How can a binder grip a surface that mixes greasy side chains with polar and charged ones? This site on a DinB family protein from Chloroflexia spans helices and loops where leucine, isoleucine and phenylalanine lie among glutamines and arginines. A binder must cover the former without leaving the latter stripped of water and unpartnered.

The target sequence is: MLRRSQCSPATSGSPHPQRRRKPMTQSEIAPVLDLLAAFPAVLRDLTRPLDDTTLRFKPEGEWSVIENVGHLIDIEGIWTGRFQQMLAAEQPTLQRFDVDELVRQRSYQQKQLSGLLGTFSEAREQTIEFLRGLKPLHLERTGVHPTYGIITLSQAIGIMSKHDYLHHDQIEKTVAQAKEK

The starting binder, a nanobody, is: QVQLVESGGGLVQAGGSLRLSCAASERTFSNYPMGWFRQAPGKEREFVAAIYGNNGITDYADSVKGRFTISRDNNKNTISLQMNSLKPEDTAVYYCAAKVIYLDDSEITREYHWGQGTQVTVSS

Computed backbone of the complex, before any changes:
């Protein structure tokens, strides 16, 4: 069953360039880095007011709010690993991950929101510190993404930002569904 | 410049377990791949396990897959290697390694930095 909250790269049939795109400069990625840096506070404000029933409400075939938060932690670790791979080797293959299996293994439904938000915020802070130090040479490093094909490190930063707000929207929908019950 | 210190080695019977730890002297270890290599007497140093990022991506030699688990604690600047179901052929000096990436405007330089090693001996 395909999950609408799945963090896999876009599944649309939209044309995507087959060849490598030009890397972005630091000034071109700075607004995206600002969005990434701000997102932990956005996520906290979205989820902190929710009661435990809403946090753990699990729509059929979907993740709960707290599972979405846990998934964001999983993806942060995956992307930081991928950045290191892109810097360490020439155009590495970026492994596809079974994100549903990760969420199951980590048992996020049984964890506390405050701990997960703290873990995510700390990880994102470290990620931003690392990314802000990168130069154009580093931002043009490539990897082979399982869905998008060849991407640059700068393009990966954009993918992370879109992914944040995909899950923001999914959480809002899940909260609305929980309140309808 | 970067100092890596291993601990946790020792003598263990076949089928037993050991946990190796590696402490790094600098916080920047969260920014590069780290791992474990081993060298048995008379043999070349061989790859055992690597970890990339905040415990996001791991890699293992086929000979240890399923028995060894690498983990990383960036707050403590450490990596660990949990070694289960040990066999006599796991006997070796185990080295912690960092693939240090120097981020320069004009080039990317990559160097392995090594710890001193810790002996693991598995008796039959």
């Amino acid at each position: 069953m395909l999950r609408r909250s799945q963090c896999s790269p876009a599944t649309s049939g939209s044309p995507h360039p087959q060849r490598r795109r030009k890397p972005m400069t630091q000034s071109e990625i700075a607004p995206v880095l600002d969005l990434l840096a701000a997102f932990p506070a956005v996520l906290r404000d979205l989820t902190r007011p929710l009661d435990d029933t809403t946090l753990r409400f699990k729509p059929e075939g979907e993740w709960s709010v707290i599972e979405n938060v846990g998934h964001l932690i999983d993806i942060e670790g995956i992307w930081t690993g991928r950045f290191q791979q892109m810097l360490a080797a020439e155009q590495p293959t970026l492994q596809r991950f079974d994100v549903d299996e990760l969420v199951r293994q980590r048992s996020y439904q049984q964890k506390q929101l405050s701990g997960l938000l703290g873990t995510f915020s700390e990880a994102r802070e470290q990620t931003i510190e690392f990314l802000r130090g990168l130069k154009p040479l580093h931002l043009e490093r490539t990897g082979v993404h399982p869905t998008y094909g060849i991407i640059t490190l700068s393009q990966a930063i954009g993918i992370m930002s879109k992914h944040d707000y995909l899950h923001h929207d999914q959480i809002e929908k899940t909260v609305a569904q929980a309140k309808e019950k | 410049q970067v100092q890596l210190v291993e601990s946790g080695g020792g003598l263990v019977q076949a089928g037993g377990s050991l946990r190796l730890s590696c402490a790094a002297s600098e916080r920047t270890f969260s920014n590069y791949p780290m791992g474990w290599f081993r060298q048995a007497p008379g043999k070349e140093r061989e790859f055992v396990a690597a970890i990339y990022g905040n415990n996001g991506i791991t890699d293992y030699a086929d000979s240890v897959k399923g028995r060894f688990t690498i983990s990383r604690d960036n707050n403590k600047n450490t990596i660990s290697l949990q070694m289960n179901s040990l066999k006599p052929e796991d006997t070796a000096v185990y080295y912690c390694a960092a693939k240090v990436i120097y981020l320069d405007d004009s080039e990317i330089t990559r160097e392995y930095h090594w710890g001193q090693g810790t002996q693991v001996t598995v008796s039959s």

All structures and binding effects here are computed, and none is measured. Numbering runs sequentially along each chain, without an antibody scheme. Every mutation is in the nanobody, mostly in its binding loops, CDR1 to CDR3. Each candidate is compared with the parent sequence, the best design so far.

## Positions 56 and 99

What happens with serine in place of Gly56 and tryptophan in place of Lys99? The candidate ranks worse, with no reliable pose. In CDR2, Gly56 only grazes the target's Gly77, Ile78 and Phe97. In CDR3, Lys99 hydrogen-bonds to the backbone of target Ala88, a bond tryptophan may struggle to reproduce, though either mutation could be responsible.

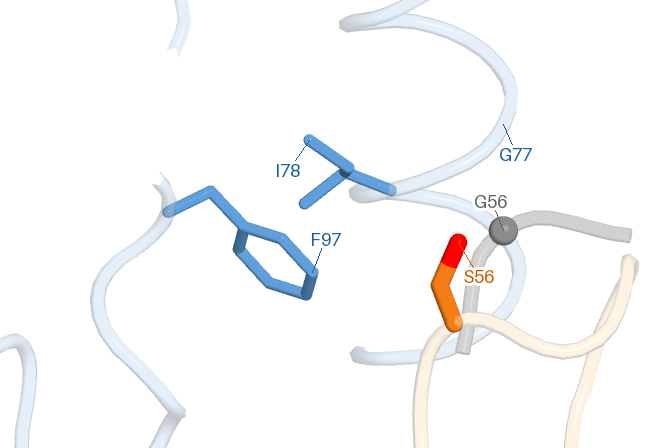
Serine in place of Gly56 near target Gly77, Ile78 and Phe97, with old side chains gray, new ones orange and target residues blue. Only one of the repeated predictions is pictured each time, with dashes for its possible hydrogen bonds; the text goes by what most predictions agree on, which may be fewer bonds.

## Positions 54 and 99

How about glycine in place of Asn54 and arginine in place of Lys99? Predicted binding is weaker, and the pose is uncertain. Asn54 in CDR2 hydrogen-bonds to target Thr80 and Gln126. Glycine removes its side chain, while arginine keeps lysine's charge in a different shape. Their effects cannot be separated.

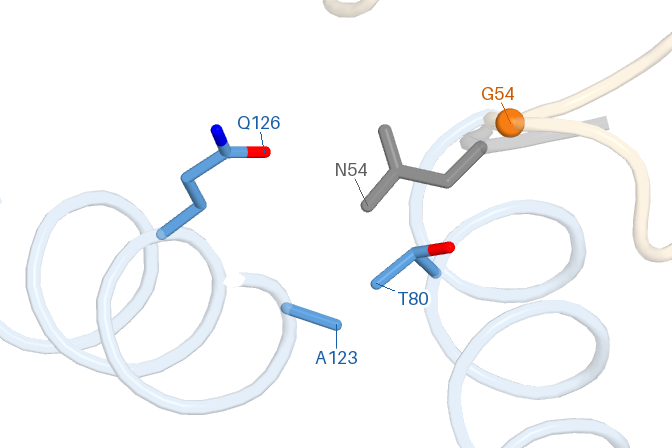
Glycine in place of Asn54, with target Thr80, Ala123 and Gln126.

## Positions 32 and 56

What comes of arginine in place of both Tyr32 and Gly56? This ranks far worse and yields no trustworthy pose. Tyr32 in CDR1 only brushes target Gln84. A long, charged side chain at 56 may suit the target's nonpolar Ile78 and Phe97 poorly.

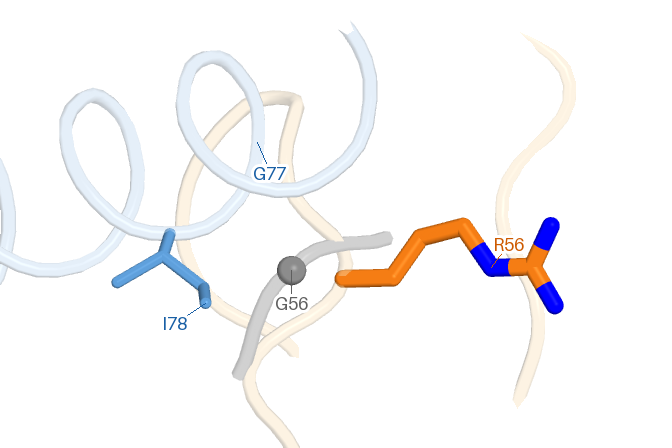
Arginine in place of Gly56, laid onto the parent's pose near target Gly77 and Ile78.

## Position 33

What does serine in place of Pro33 do? It is predicted to destabilize the complex greatly, leaving the pose unresolved. Proline rests against target Gln84, and its ring restricts the backbone. Serine probably sacrifices both that fit and some of CDR1's rigidity.

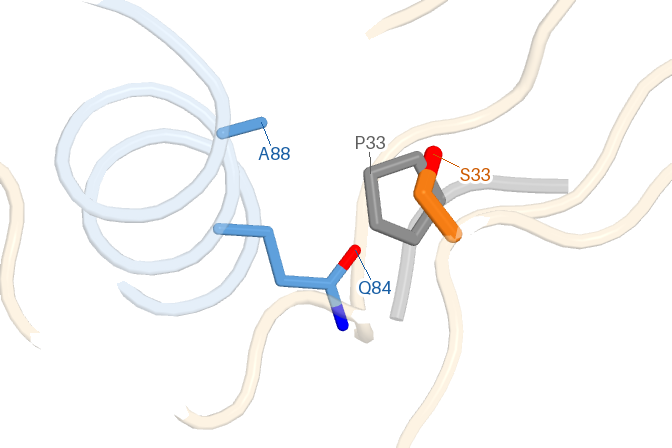
Serine in place of Pro33, laid onto the parent's pose near target Gln84 and Ala88.

## Positions 32 and 56 again

What about asparagine in place of Tyr32 and isoleucine in place of Gly56? The candidate ranks better and becomes the parent sequence. Asn32, like tyrosine, hardly meets target Gln84. Ile56 packs against target Asp74, Ile78 and Phe97, plausibly burying surface that glycine leaves open, though this pair alone cannot assign credit. The binder's Leu103 also reaches target Leu87, while its Asn31 and Asn54 lose their contacts with target Phe130 and Thr80, respectively.

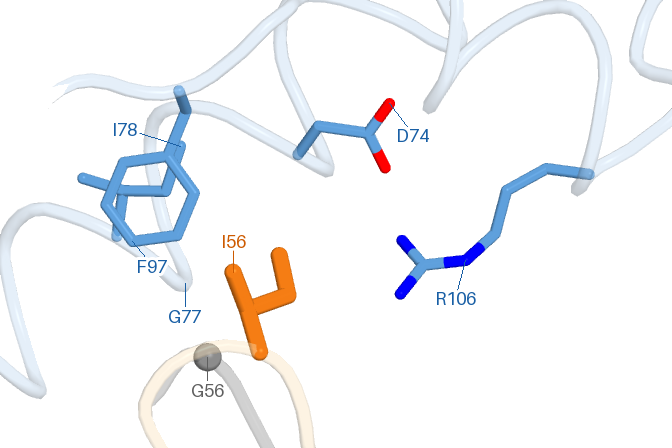
Isoleucine in place of Gly56, with target Asp74, Ile78, Phe97 and Arg106.

## Positions 33 and 106

How do tryptophan in place of Pro33 and valine in place of Ser106 fare? They are predicted to be very harmful, and no dependable pose emerges. Ser106 in CDR3 merely skims target Leu137. Losing proline's fit against target Gln84 is the likelier cause, given the serine result.

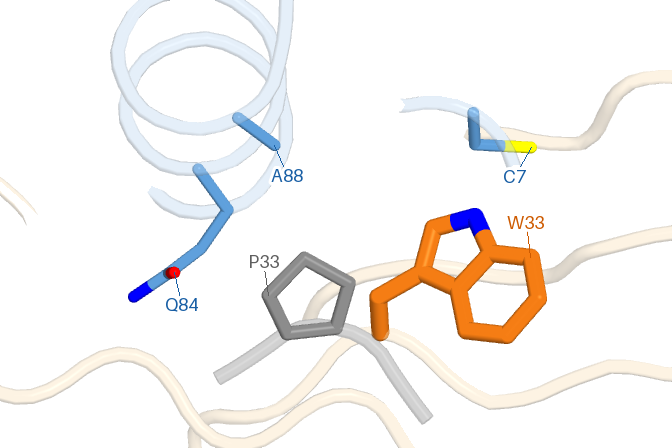
Tryptophan in place of Pro33, with target Cys7, Gln84 and Ala88.

## Positions 103 and 106

What follows from tyrosine in place of Leu103 and tryptophan in place of Ser106? Predicted binding is much weaker, with no settled pose. Leu103 lies against target Leu87 and His138. Two larger aromatic side chains may crowd this part of CDR3, but neither is tested alone.

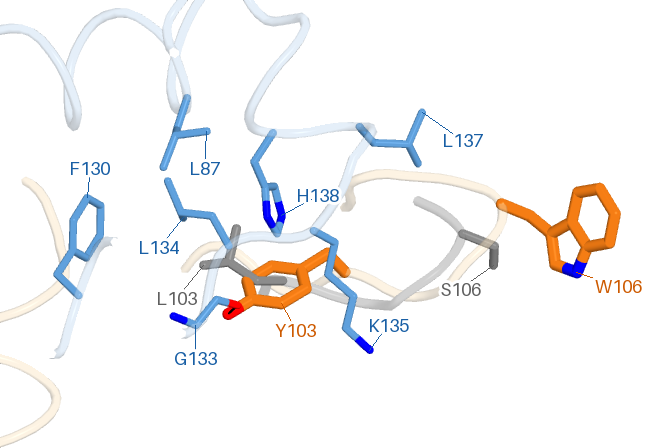
Tyrosine in place of Leu103 and tryptophan in place of Ser106, with target Leu87, Phe130, Leu137 and His138.

## Position 57

What is the effect of valine in place of Ile57? It is predicted to stabilize the complex greatly and is carried forward. Valine, one carbon smaller, keeps CDR2's contacts with target Ile78, Gly81, Gln85 and Phe97 but no longer presses on Arg82. The binder's Asn31 gains a backbone hydrogen bond to target Gln84. Less bulk may let the loops seat more closely.

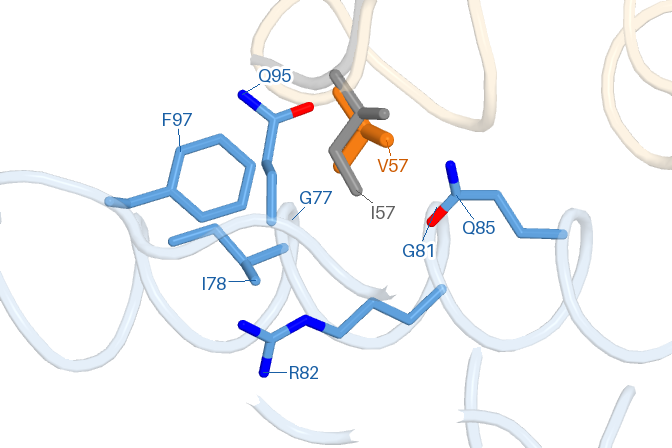
Valine in place of Ile57, with target Ile78, Gly81, Arg82, Gln85 and Phe97.

## Positions 104 and 107

What happens with threonine in place of Asp104 and serine in place of Glu107? The pair is superior by the score and joins the parent sequence. Position 104 keeps its backbone hydrogen bond to target His138, and Ser107 just brushes target Leu137 and His138. The binder's Asn31 loses its new bond. These contacts do not explain the gain, though removing two negative charges may lower the cost of shedding water.

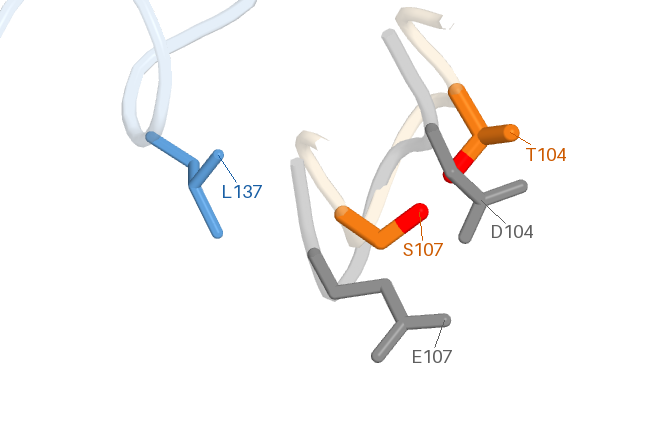
Threonine in place of Asp104 and serine in place of Glu107, near target Leu137.

## Position 56

What does glycine in place of Ile56 do? This reversal ranks worse. Isoleucine's packing against target Asp74, Ile78, Phe97 and Arg106 dwindles to glancing contact, and the binder's Asn54 leaves target Gly77. The mutation isolates isoleucine's benefit, which probably comes from covering that partly nonpolar patch.

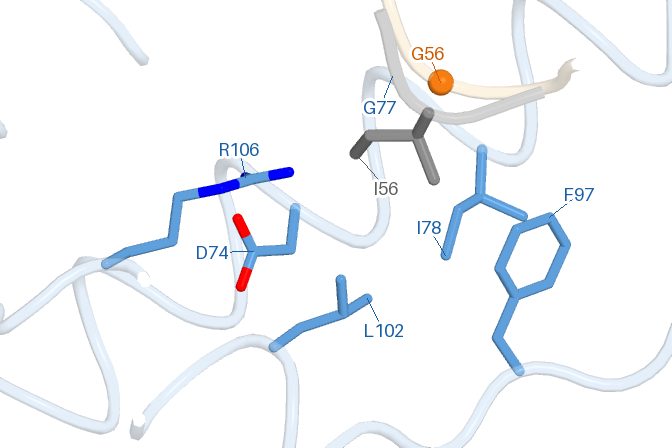
Glycine in place of Ile56, with target Asp74, Ile78, Phe97 and Arg106.

## Positions 32 and 107

How about serine in place of Asn32 and isoleucine in place of Ser107? The candidate is inferior by the score. Ser32 still only grazes target Gln84, and Ile107 finds no real purchase on target Leu137. The binder's Ser30 gains a backbone hydrogen bond to Gln84, but its Asp105 leaves target Lys135. No clear cause stands out.

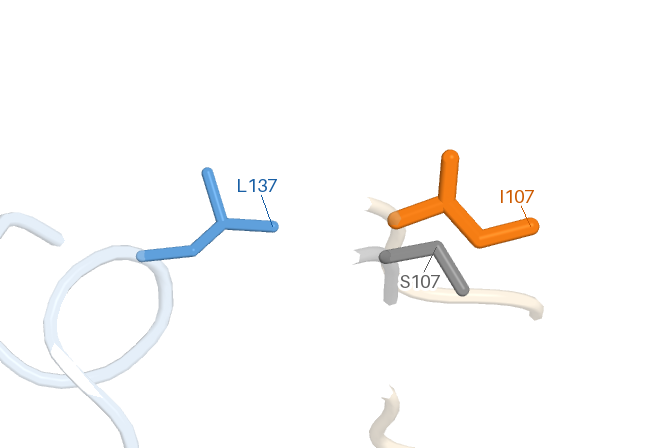
Isoleucine in place of Ser107, near target Leu137.

## Positions 34 and 106

What comes of alanine in place of Met34 and threonine in place of Ser106? They are predicted to be harmless but no help, so the parent sequence stays. Position 34 has no lasting target contact either way, and threonine skims target Leu137 as serine does. The binder's Tyr52 slips off target Gln84 without evident cost.

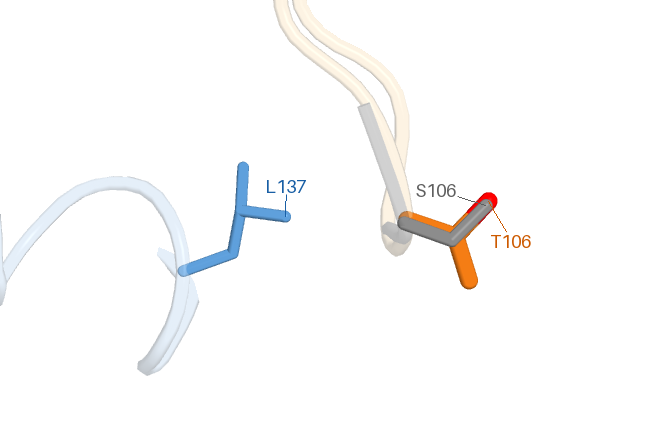
Threonine in place of Ser106, near target Leu137.

## Position 33 again

How does arginine in place of Pro33 fare? It ranks far worse, and the pose cannot be trusted. Small, aromatic and charged replacements have now all appeared in much poorer candidates, suggesting that proline's particular shape matters beside target Gln84.

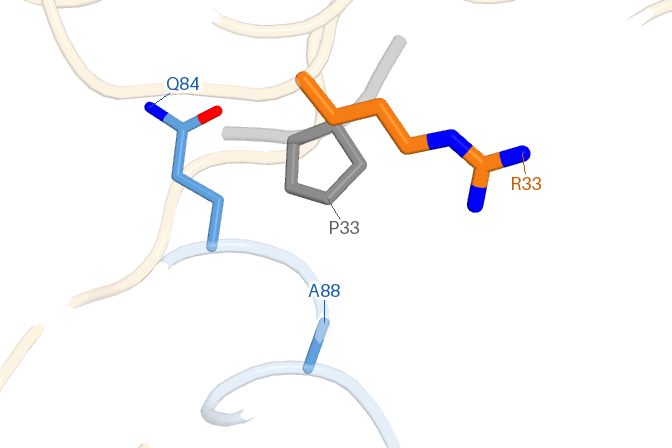
Arginine in place of Pro33, with target Gln84 and Ala88.

## Positions 101 and 110

What about aspartate in place of Ile101 and glutamine in place of Arg110? Predicted binding is much weaker. Asp101 abandons isoleucine's packing on target Leu87 and Ala88, and Gln110 loses arginine's hydrogen bonds to their backbone. Removing the positive charge near target Arg141 apparently cannot compensate for these combined CDR3 losses.

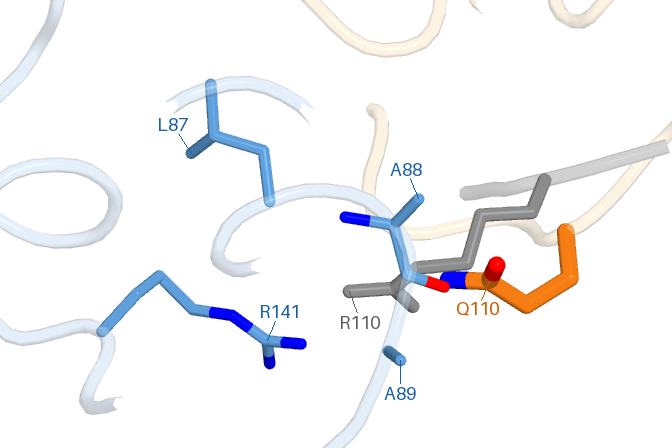
Glutamine in place of Arg110, with target Leu87, Ala88, Ala89 and Arg141.

## Position 112

What does isoleucine in place of Tyr112 do? The ranking is about the same, and the mutation is not kept. Neither side chain at this CDR3 position touches the target consistently.

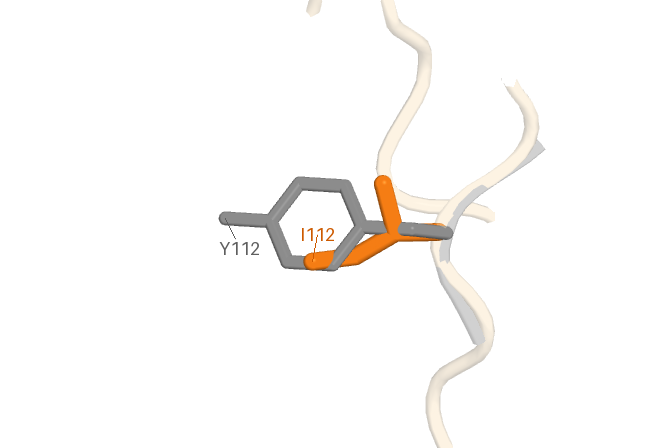
Isoleucine in place of Tyr112, with no target residue close enough to draw.

## Positions 106 and 112

What follows from threonine in place of Ser106 together with isoleucine in place of Tyr112? Predicted binding is essentially unchanged, and the parent sequence stands. Thr106 remains at the fringe of target Leu137, and Ile112 stays clear of the interface.

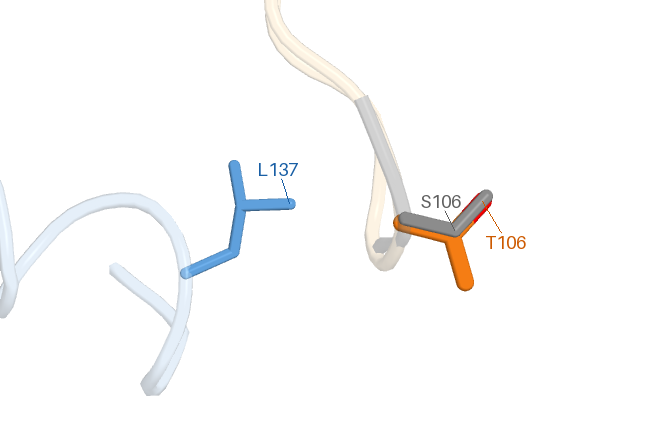
Threonine in place of Ser106, beside target Leu137.

## Positions 31 and 108

What happens with leucine in place of Asn31 and glutamine in place of Ile108? The pair is predicted to destabilize the complex severely. Leu31 only brushes target Gln84 and Phe130. Gln108 keeps target Arg141 but loses Leu137 and His138. The binder's Leu103, Thr104 and Asp105 also lose contacts, suggesting that Ile108 anchors CDR3, although it is not changed alone.

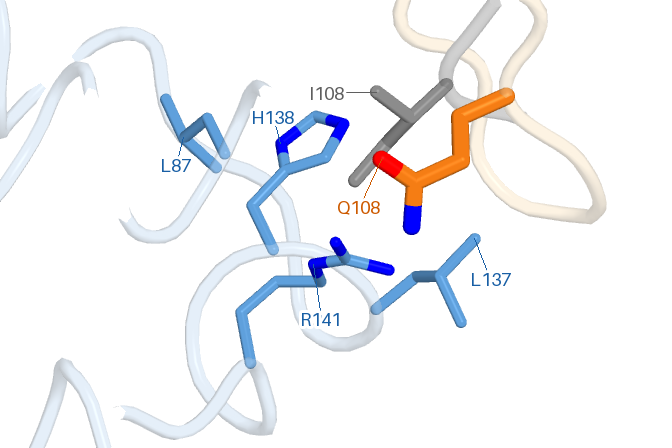
Glutamine in place of Ile108, with target Leu87, Leu137, His138 and Arg141.

## What the predictions favor

The best design carries Asn32, Ile56, Val57, Thr104 and Ser107. It ranks far better than the start, and its modelled interface is confident.

Its sequence is: QVQLVESGGGLVQAGGSLRLSCAASERTFSNNPMGWFRQAPGKEREFVAAIYGNNIVTDYADSVKGRFTISRDNNKNTISLQMNSLKPEDTAVYYCAAKVIYLTDSSITREYHWGQGTQVTVSS

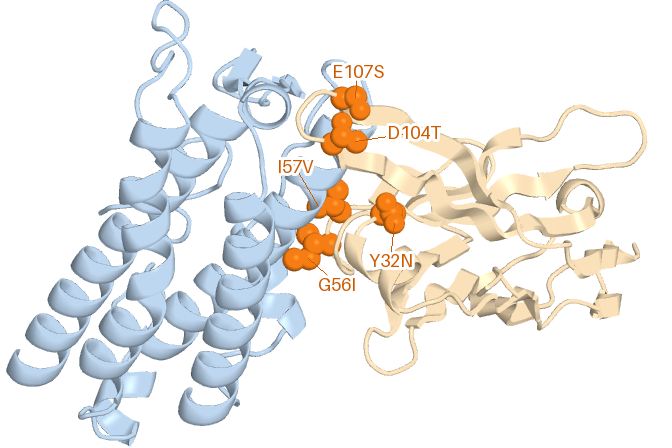
The final complex, with the target pale blue, the binder pale orange and side chains that differ from the start as orange spheres.

The predictions favor compact, branched nonpolar side chains over the target's Ile78 and Phe97: isoleucine at binder position 56 and the smaller valine at 57. Around target Gln84, they favor keeping the binder's Pro33, alongside Tyr52 and the backbone hydrogen bond from Gly53.

In CDR3, the evidence comes from paired mutations. It supports nonpolar Ile101, Leu103 and Ile108 against the target's Leu87, Ala88, Leu137 and His138, with Lys99 and Arg110 donating hydrogen bonds to the target backbone. Small, neutral residues at binder positions 104 and 107 are preferred together over the acidic pair.

The changes to avoid are replacing Pro33, removing the side chain at 56 and, less certainly, making CDR3's nonpolar contacts polar or crowding that loop with aromatics. Binder positions 34, 106 and 112 tolerate the modest changes tried but offer no predicted gain.